How does a small helical protein grip a surface that is part oily, part polar and part charged? The site on this target, a GNAT family N-acetyltransferase from Bacillota, sets aromatic rings and an isoleucine among hydroxyls, charged side chains and a loop with exposed backbone. A binder has to cover the greasy parts while finding partners for any polar groups it buries.

Target sequence: MLFLKEMNIEDAKKEYIAMTSIPEDENGFVNKFYNVSFEEFVNEVIPTCEKQSKGIDLKPNRVPQNYYFLWDDDEIVGLFKVRKKLNDSLREGAGHIGYGIIKKYRNKGYATRGLKLVIELIKDEIEEDEIYMSVNKNNPYSLKTQLNCGAYIFIENEDHYFTRIKI

Starting design, a 77-residue minibinder: GISKEEREENARQFFKLQAEAAEAAIKAGIDTKTVKSIRVEFDREYLIAMDKVRTVEEMNAAAARIHQSFLEVLASQ

The two are predicted to dock like this:
Amino acid sequence: MLFLKEMNIEDAKKEYIAMTSIPEDENGFVNKFYNVSFEEFVNEVIPTCEKQSKGIDLKPNRVPQNYYFLWDDDEIVGLFKVRKKLNDSLREGAGHIGYGIIKKYRNKGYATRGLKLVIELIKDEIEEDEIYMSVNKNNPYSLKTQLNCGAYIFIENEDHYFTRIKI
Amino acid sequence: GISKEEREENARQFFKLQAEAAEAAIKAGIDTKTVKSIRVEFDREYLIAMDKVRTVEEMNAAAARIHQSFLEVLASQ
Repeated sequence: MLFLKEMNIEDAKKEYIAMTSIPEDENGFVNKFYNVSFEEFVNEVIPTCEKQSKGIDLKPNRVPQNYYFLWDDDEIVGLFKVRKKLNDSLREGAGHIGYGIIKKYRNKGYATRGLKLVIELIKDEIEEDEIYMSVNKNNPYSLKTQLNCGAYIFIENEDHYFTRIKI
Repeated sequence: GISKEEREENARQFFKLQAEAAEAAIKAGIDTKTVKSIRVEFDREYLIAMDKVRTVEEMNAAAARIHQSFLEVLASQ
């Protein structure tokens, strides 16, 4: 059974293994926690992400952000970064949703199914009338995933497509 | 079996030793990103192993072996 579960201390062991299975930057998805120790993950990363999800102690020009892990039964197969509020930089860039699928679980439909779950999770909670996303042009698989979820290309530059999903 | 308290104490000691060895390696001039990357692999190995151990003896032996392997890889840098 496929479901989303927000980062939490109870699942820290599986979350850590999943988080450190996704590289620092793969095709434009940035994972700043790829190289932390388990001790750092439990004592620093989880508490910091919990505060960020609630808008507590945000640095200037930062918005709340949630990490959701994608579970298939008892295994984590990927993760989603979610920003329900956008600033100008996010509106012009990464948008509401970024994600990464653990390499051994790729090409099994998890990205498409997971993205649909995230869209349903946030569509009634955002101020915009569309979901904003982007994808690096060197990542055609991720573009196809977004299109399969109803995205259209709003604009592009040299390196990126900027997409929208009507809600 | 292994009590919750015994698992927590083993973990505290293991991660303390991991942190001390990583710090020493960085002070000895090994690249910080390299030390962190190596530590991640052995922290992961520990967590995976702890799901499989059934006795305090097995737990202690696995933790000791994994930490020793971490030290050996650091020394090879």

The binder meets the site mainly through its second helix, with help from its first. Every structure here is a prediction, and every outcome is calculated from those predicted interfaces, not measured. Each variant is built on the current lead and compared with it, beginning with the starting design.

## Variant 1: F15->I + V40->T

The binder's F15, on helix 1, rests against the target's F38, while V40, on helix 2, lies against the target's T20 and N35. With both replaced, predicted affinity decreases sharply.

I15 touches the target's E39 instead of F38. T40 keeps T20 and hydrogen-bonds to the backbone of the target's V36, but the binder's K33 and S37 lose their bonds to the target loop. Losing an aromatic contact and loosening the loop probably outweigh the gains.

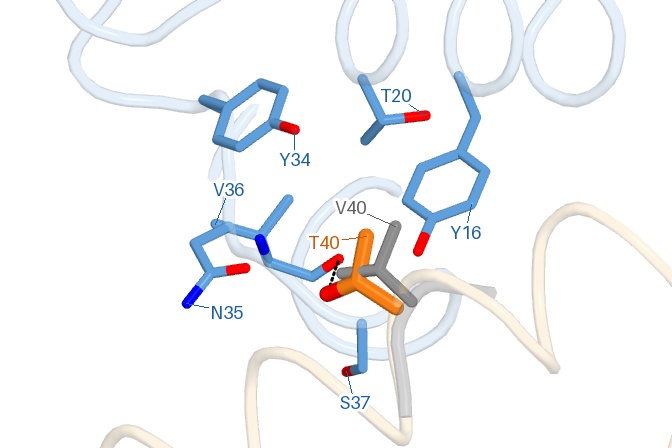
V40->T near the target's T20, N35 and V36, with the old side chain gray, the new one orange and target residues blue. Dashes in these pictures mark polar contacts in a single prediction; the discussion ignores those that don't recur across predictions.

## Variant 2: R44->T + L47->F

On helix 2, R44 leans on the target's Y16 and hydrogen-bonds to T20, S21 and the backbone of I17. Binder L47 nestles among the target's K13, Y16 and F38.

This variant badly underperforms in silico, with no reliable bound arrangement. Threonine may be too short for arginine's partners, or phenylalanine too bulky for leucine's niche.

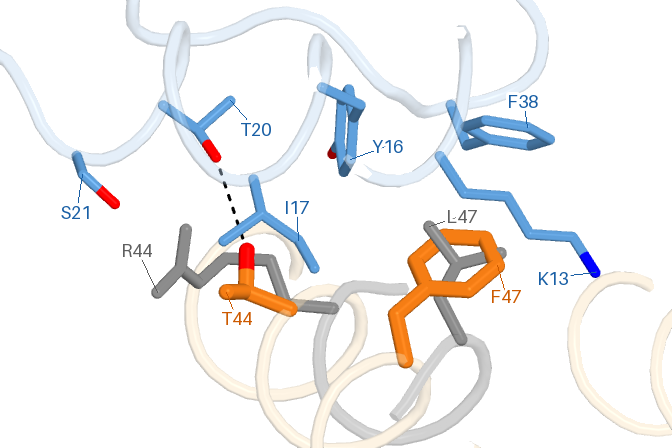
R44->T + L47->F with the target's K13, Y16, I17, T20, S21 and F38.

## Variant 3: A19->V + D43->K

A19, on helix 1, only grazes the target's E39. D43, on helix 2, sits against the target's Y16 and F38 and hydrogen-bonds to the F38 backbone. The modelled interaction gets much weaker, and the binder's placement becomes uncertain.

Lysine cannot accept a hydrogen bond from a backbone NH as aspartate can, a plausible cause, though the larger valine may contribute.

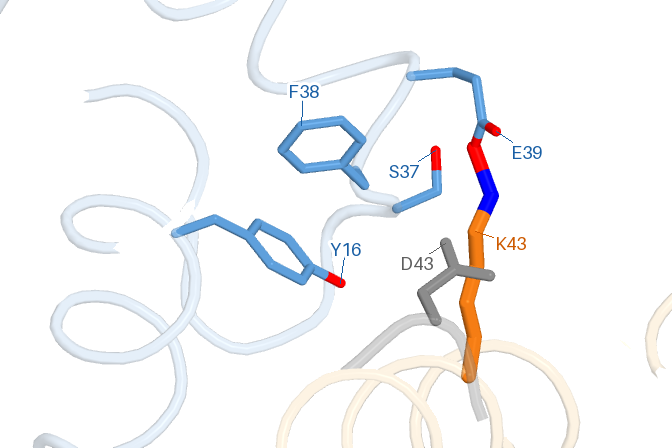
D43->K beside the target's Y16, S37, F38 and E39.

## Variant 4: R44->Q + V73->A

Here R44, with its three hydrogen-bond partners on the target helix, becomes glutamine. V73, on helix 3, has no consistent contact with the target. The pair outperforms the starting design in silico and becomes the current lead.

Q44 keeps the target's Y16 and T20, and A73 stays out of the interface. The binder's K36 now touches the target's N35, while K33 and S37 lose their backbone bonds to it. A compact, neutral amide may suit this uncharged patch, but the contacts do not clearly explain the gain, and either mutation could be responsible.

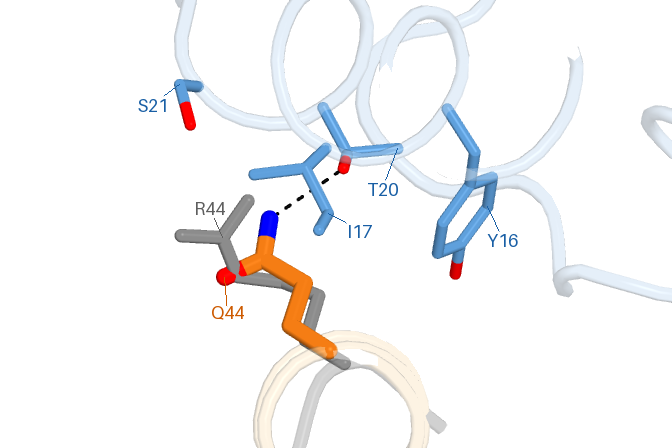
R44->Q facing the target's Y16, I17, T20 and S21.

## Variant 5: Q18->L + R39->H

Q18, on helix 1, makes no lasting target contact, and R39, on helix 2, lies against the target's S37. Predicted affinity increases, so both mutations join the current lead.

H39 holds the same contact, L18 makes none, and the binder's own S37 recovers its backbone hydrogen bond to the target's N35. Histidine may let the loop settle closer, or leucine may steady helix 1.

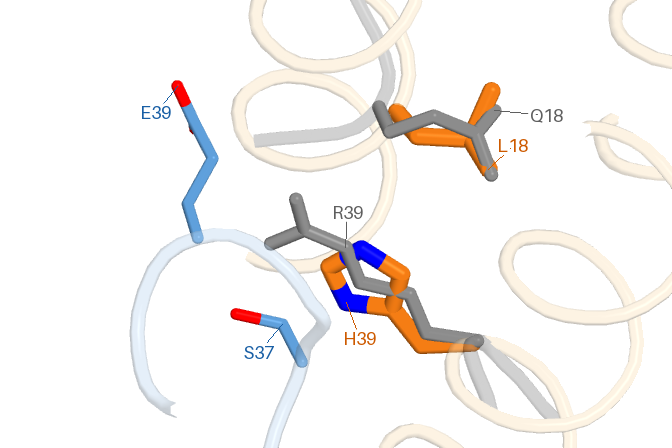
Q18->L + R39->H, shown with the target's S37 and E39.

## Variant 6: V40->D + D43->E

Binder V40 covers the target's T20 and N35, and one turn along, D43 bonds to the backbone of the target's F38. These mutations are expected to reduce affinity greatly, and no convincing complex emerges.

Burying a carboxylate where valine sat is probably costly, and glutamate's extra carbon may overshoot the backbone partner.

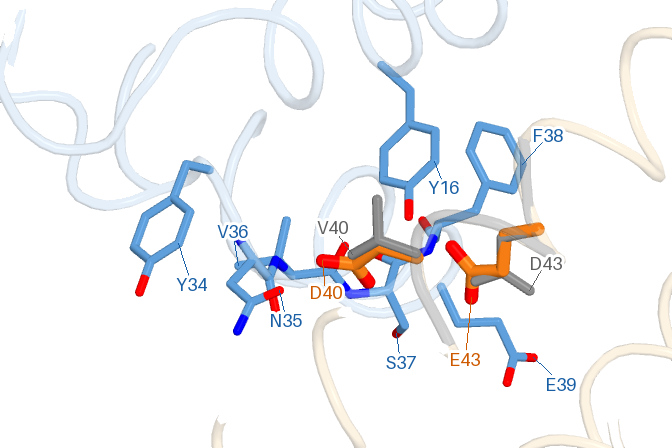
V40->D + D43->E laid onto the earlier design's pose, near the target's Y16 and residues Y34 to E39.

## Variant 7: K33->H + D43->N

In the current lead, K33 on helix 2 only brushes the target's E24, Y34 and N35, while D43 engages the target's Y16 and F38. The modelled interaction gets weaker.

H33 gains a hydrogen bond to the target's Y34, and N43 preserves aspartate's contacts, but binder H39 slips off the target's S37. Asparagine has the same shape without the charge, so it may make a weaker backbone bond, although histidine's share is unknown.

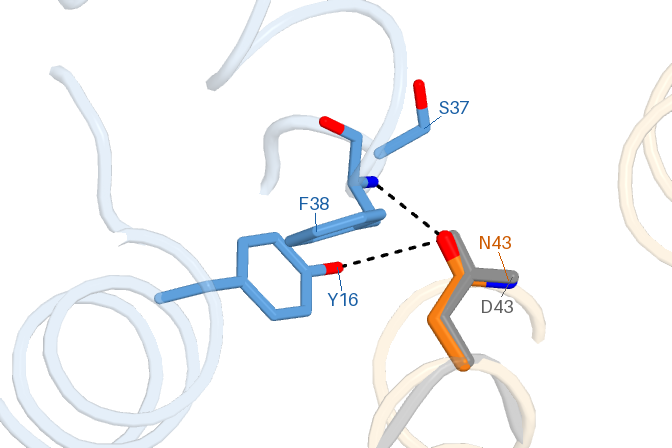
D43->N next to the target's Y16, S37 and F38.

## Variant 8: F15->K + K36->S

Binder F15 now spans the target's F38 and E39, and K36, on helix 2, lies along the target's N35. The variant falls far below the current lead in silico, without a dependable docking position.

Lysine might seem a match for the target's E39, but it offers no ring to F38. Serine, meanwhile, probably covers little of N35.

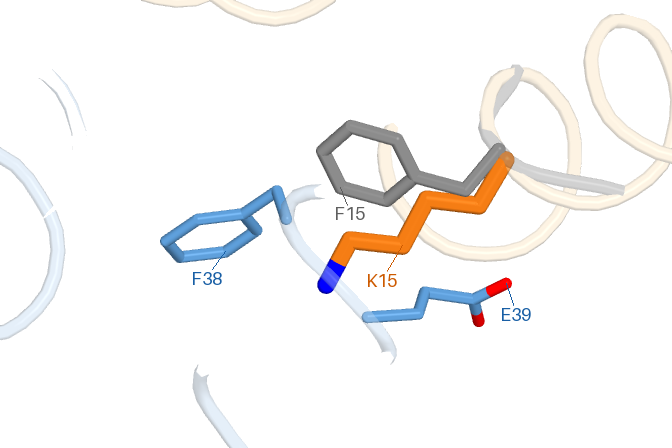
F15->K laid onto the earlier design's pose, beside the target's F38 and E39.

## Variant 9: F15->V + K36->E

The same two binder residues, F15 on the target's F38 and E39 and K36 on its N35, become valine and glutamate. A large drop in predicted affinity follows.

E36 hydrogen-bonds to N35, but V15 reaches only E39. Valine seems too small to cover F38, and another negative charge near an acidic stretch of the target may also hurt.

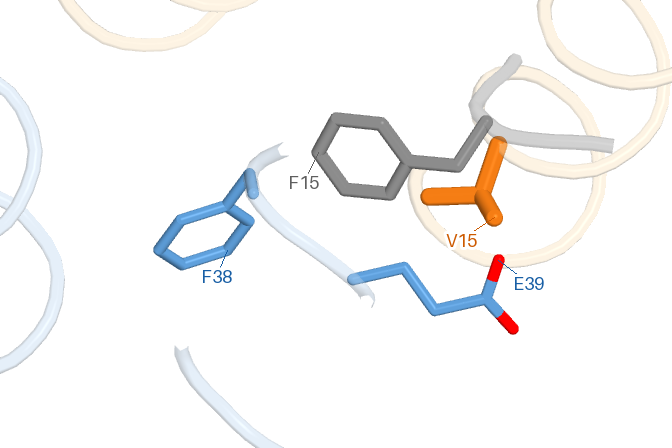
F15->V with the target's F38 and E39.

## Variant 10: F15->L + D43->N

Both F15 and D43 contact the target's F38, with F15 also touching E39 and D43 touching Y16. Changing them together makes the modelled interaction far weaker.

L15 keeps both neighbours and N43 even adds a hydrogen bond to Y16, though binder H39 again leaves the target's S37. The loss exceeds that of variant 7, which also carried N43, hinting that leucine is a poor substitute for the flat ring.

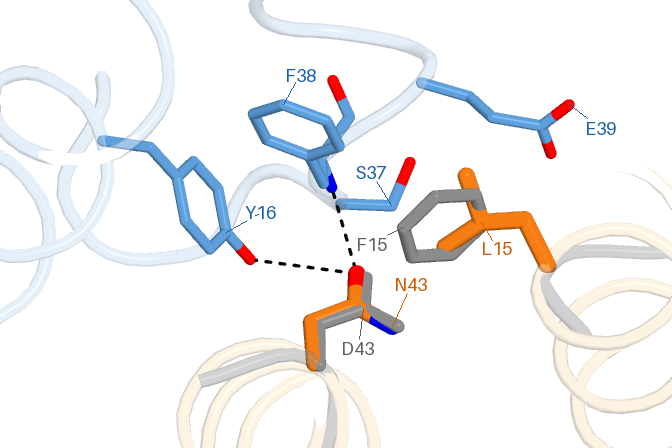
F15->L + D43->N around the target's Y16, S37, F38 and E39.

## Variant 11: F15->S + S37->T

Serine replaces the F15 ring that meets the target's F38 and E39. Threonine replaces the binder's S37, on helix 2, which bonds to the target's N35 through a backbone hydrogen bond. This combination underperforms in silico.

S15 touches only E39 and T37 has no stable contact, while binder L47 picks up the target's I17. The two lost contacts likely account for the decline, but not for why it is milder than with larger replacements at position 15.

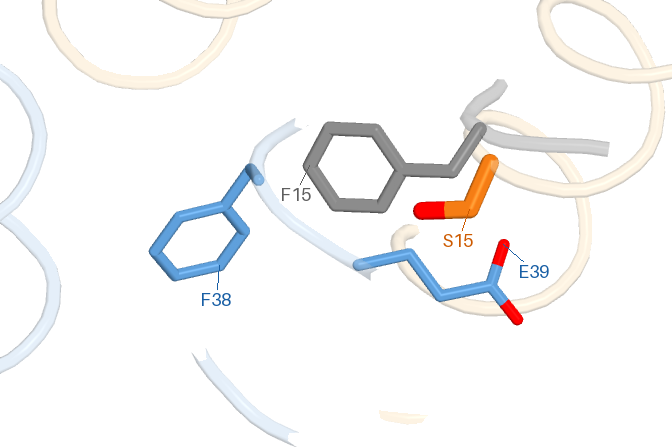
F15->S near the target's F38 and E39.

## Variant 12: K36->Y + D43->M

K36 flanks the target's N35, and D43 sits at the target's Y16 and F38. Predicted affinity decreases steeply, and the binder finds no trustworthy position.

Methionine could suit aromatic neighbours, but it would be a poor partner for the F38 backbone. Tyrosine may also crowd the loop.

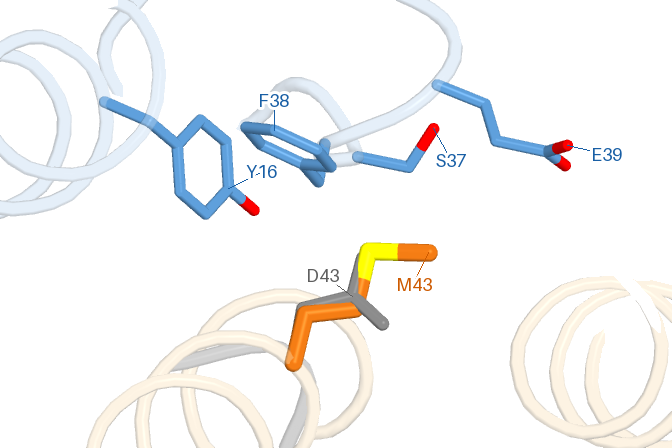
D43->M laid onto the earlier design's pose, by the target's Y16, S37, F38 and E39.

## Variant 13: F15->W + K33->Q

F15, against the target's F38 and E39, grows into tryptophan, while K33, at the fringe of the target loop, becomes glutamine. The pair is expected to reduce affinity considerably.

Yet W15 keeps both contacts and Q33 gains hydrogen bonds to the target's N35, so the contacts offer no explanation. Perhaps the larger ring shifts how the helices sit.

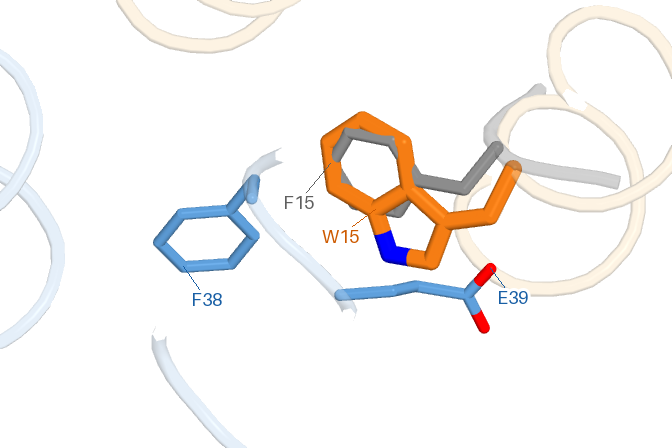
F15->W alongside the target's F38 and E39.

## Variant 14: D43->P + L47->F

D43 and L47 sit one turn apart and share the target's Y16 and F38, with L47 also reaching K13. The variant performs much worse in silico and yields no credible bound structure.

Proline removes the carboxylate and probably distorts helix 2. F47 also appeared in variant 2 with the same result, which makes it suspect without isolating it.

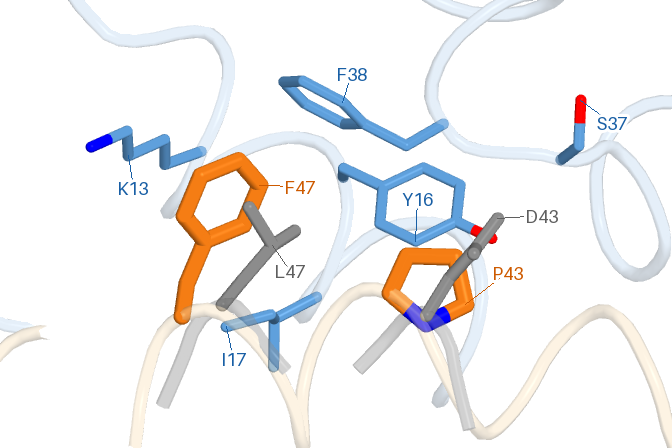
D43->P + L47->F laid onto the earlier design's pose, with the target's K13, Y16, I17, S37 and F38.

## Variant 15: K36->R + Q44->R

Binder K36 touches the target's N35, and Q44 hydrogen-bonds to the target's T20. With arginine at both positions, the modelled interaction weakens.

R36 forms a salt bridge with the target's E40, and R44 regains its bonds to S21 and the I17 backbone alongside T20. These may not repay the cost of immobilising long, charged side chains. The result fits variant 4 in favoring glutamine at position 44, though neither tests it alone.

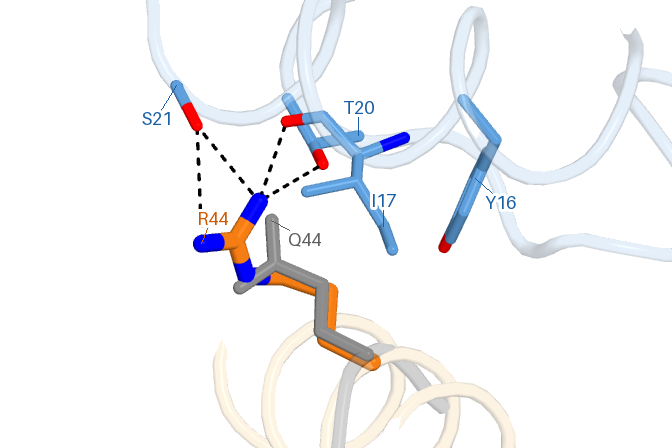
Q44->R facing the target's Y16, I17, T20 and S21.

## What the target wants

The best design is variant 5, which carries Q18->L + R39->H + R44->Q + V73->A and far outperforms the starting design in silico, with a confidently predicted interface.

Final sequence: GISKEEREENARQFFKLLAEAAEAAIKAGIDTKTVKSIHVEFDQEYLIAMDKVRTVEEMNAAAARIHQSFLEALASQ

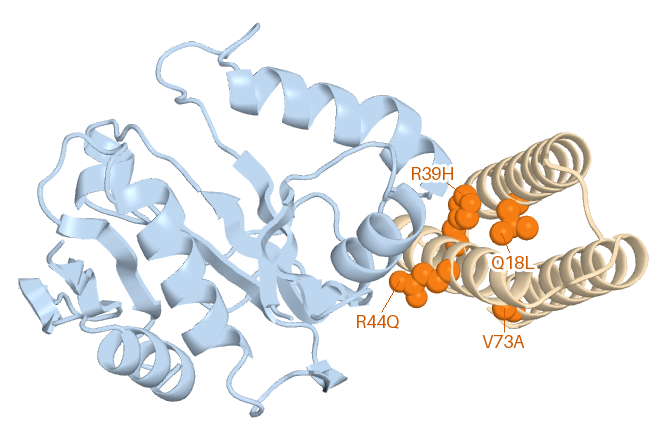
The whole final complex, with the target pale blue, the binder pale orange and side chains that differ from the start as orange spheres.

Mutations always came in pairs, so the preferences at single positions are inferences. The predictions favor keeping three binder residues around the target's F38: a phenylalanine ring at 15, a short aspartate at 43 to bond with the backbone, and leucine at 47, which also meets K13 and Y16. Beside them, nonpolar V40 covers the target's T20 and N35, and I48 covers its I17.

At the polar edges, the predictions favor binder Q44 at the target's T20, H39 against the target's S37, and K36 and S37 along the target's N35. They argue against resizing the ring at 15, lengthening or neutralising residue 43, enlarging residue 47, or making residue 40 polar. Extra hydrogen bonds and salt bridges are a poor guide here, since several variants gained them and still lost predicted affinity.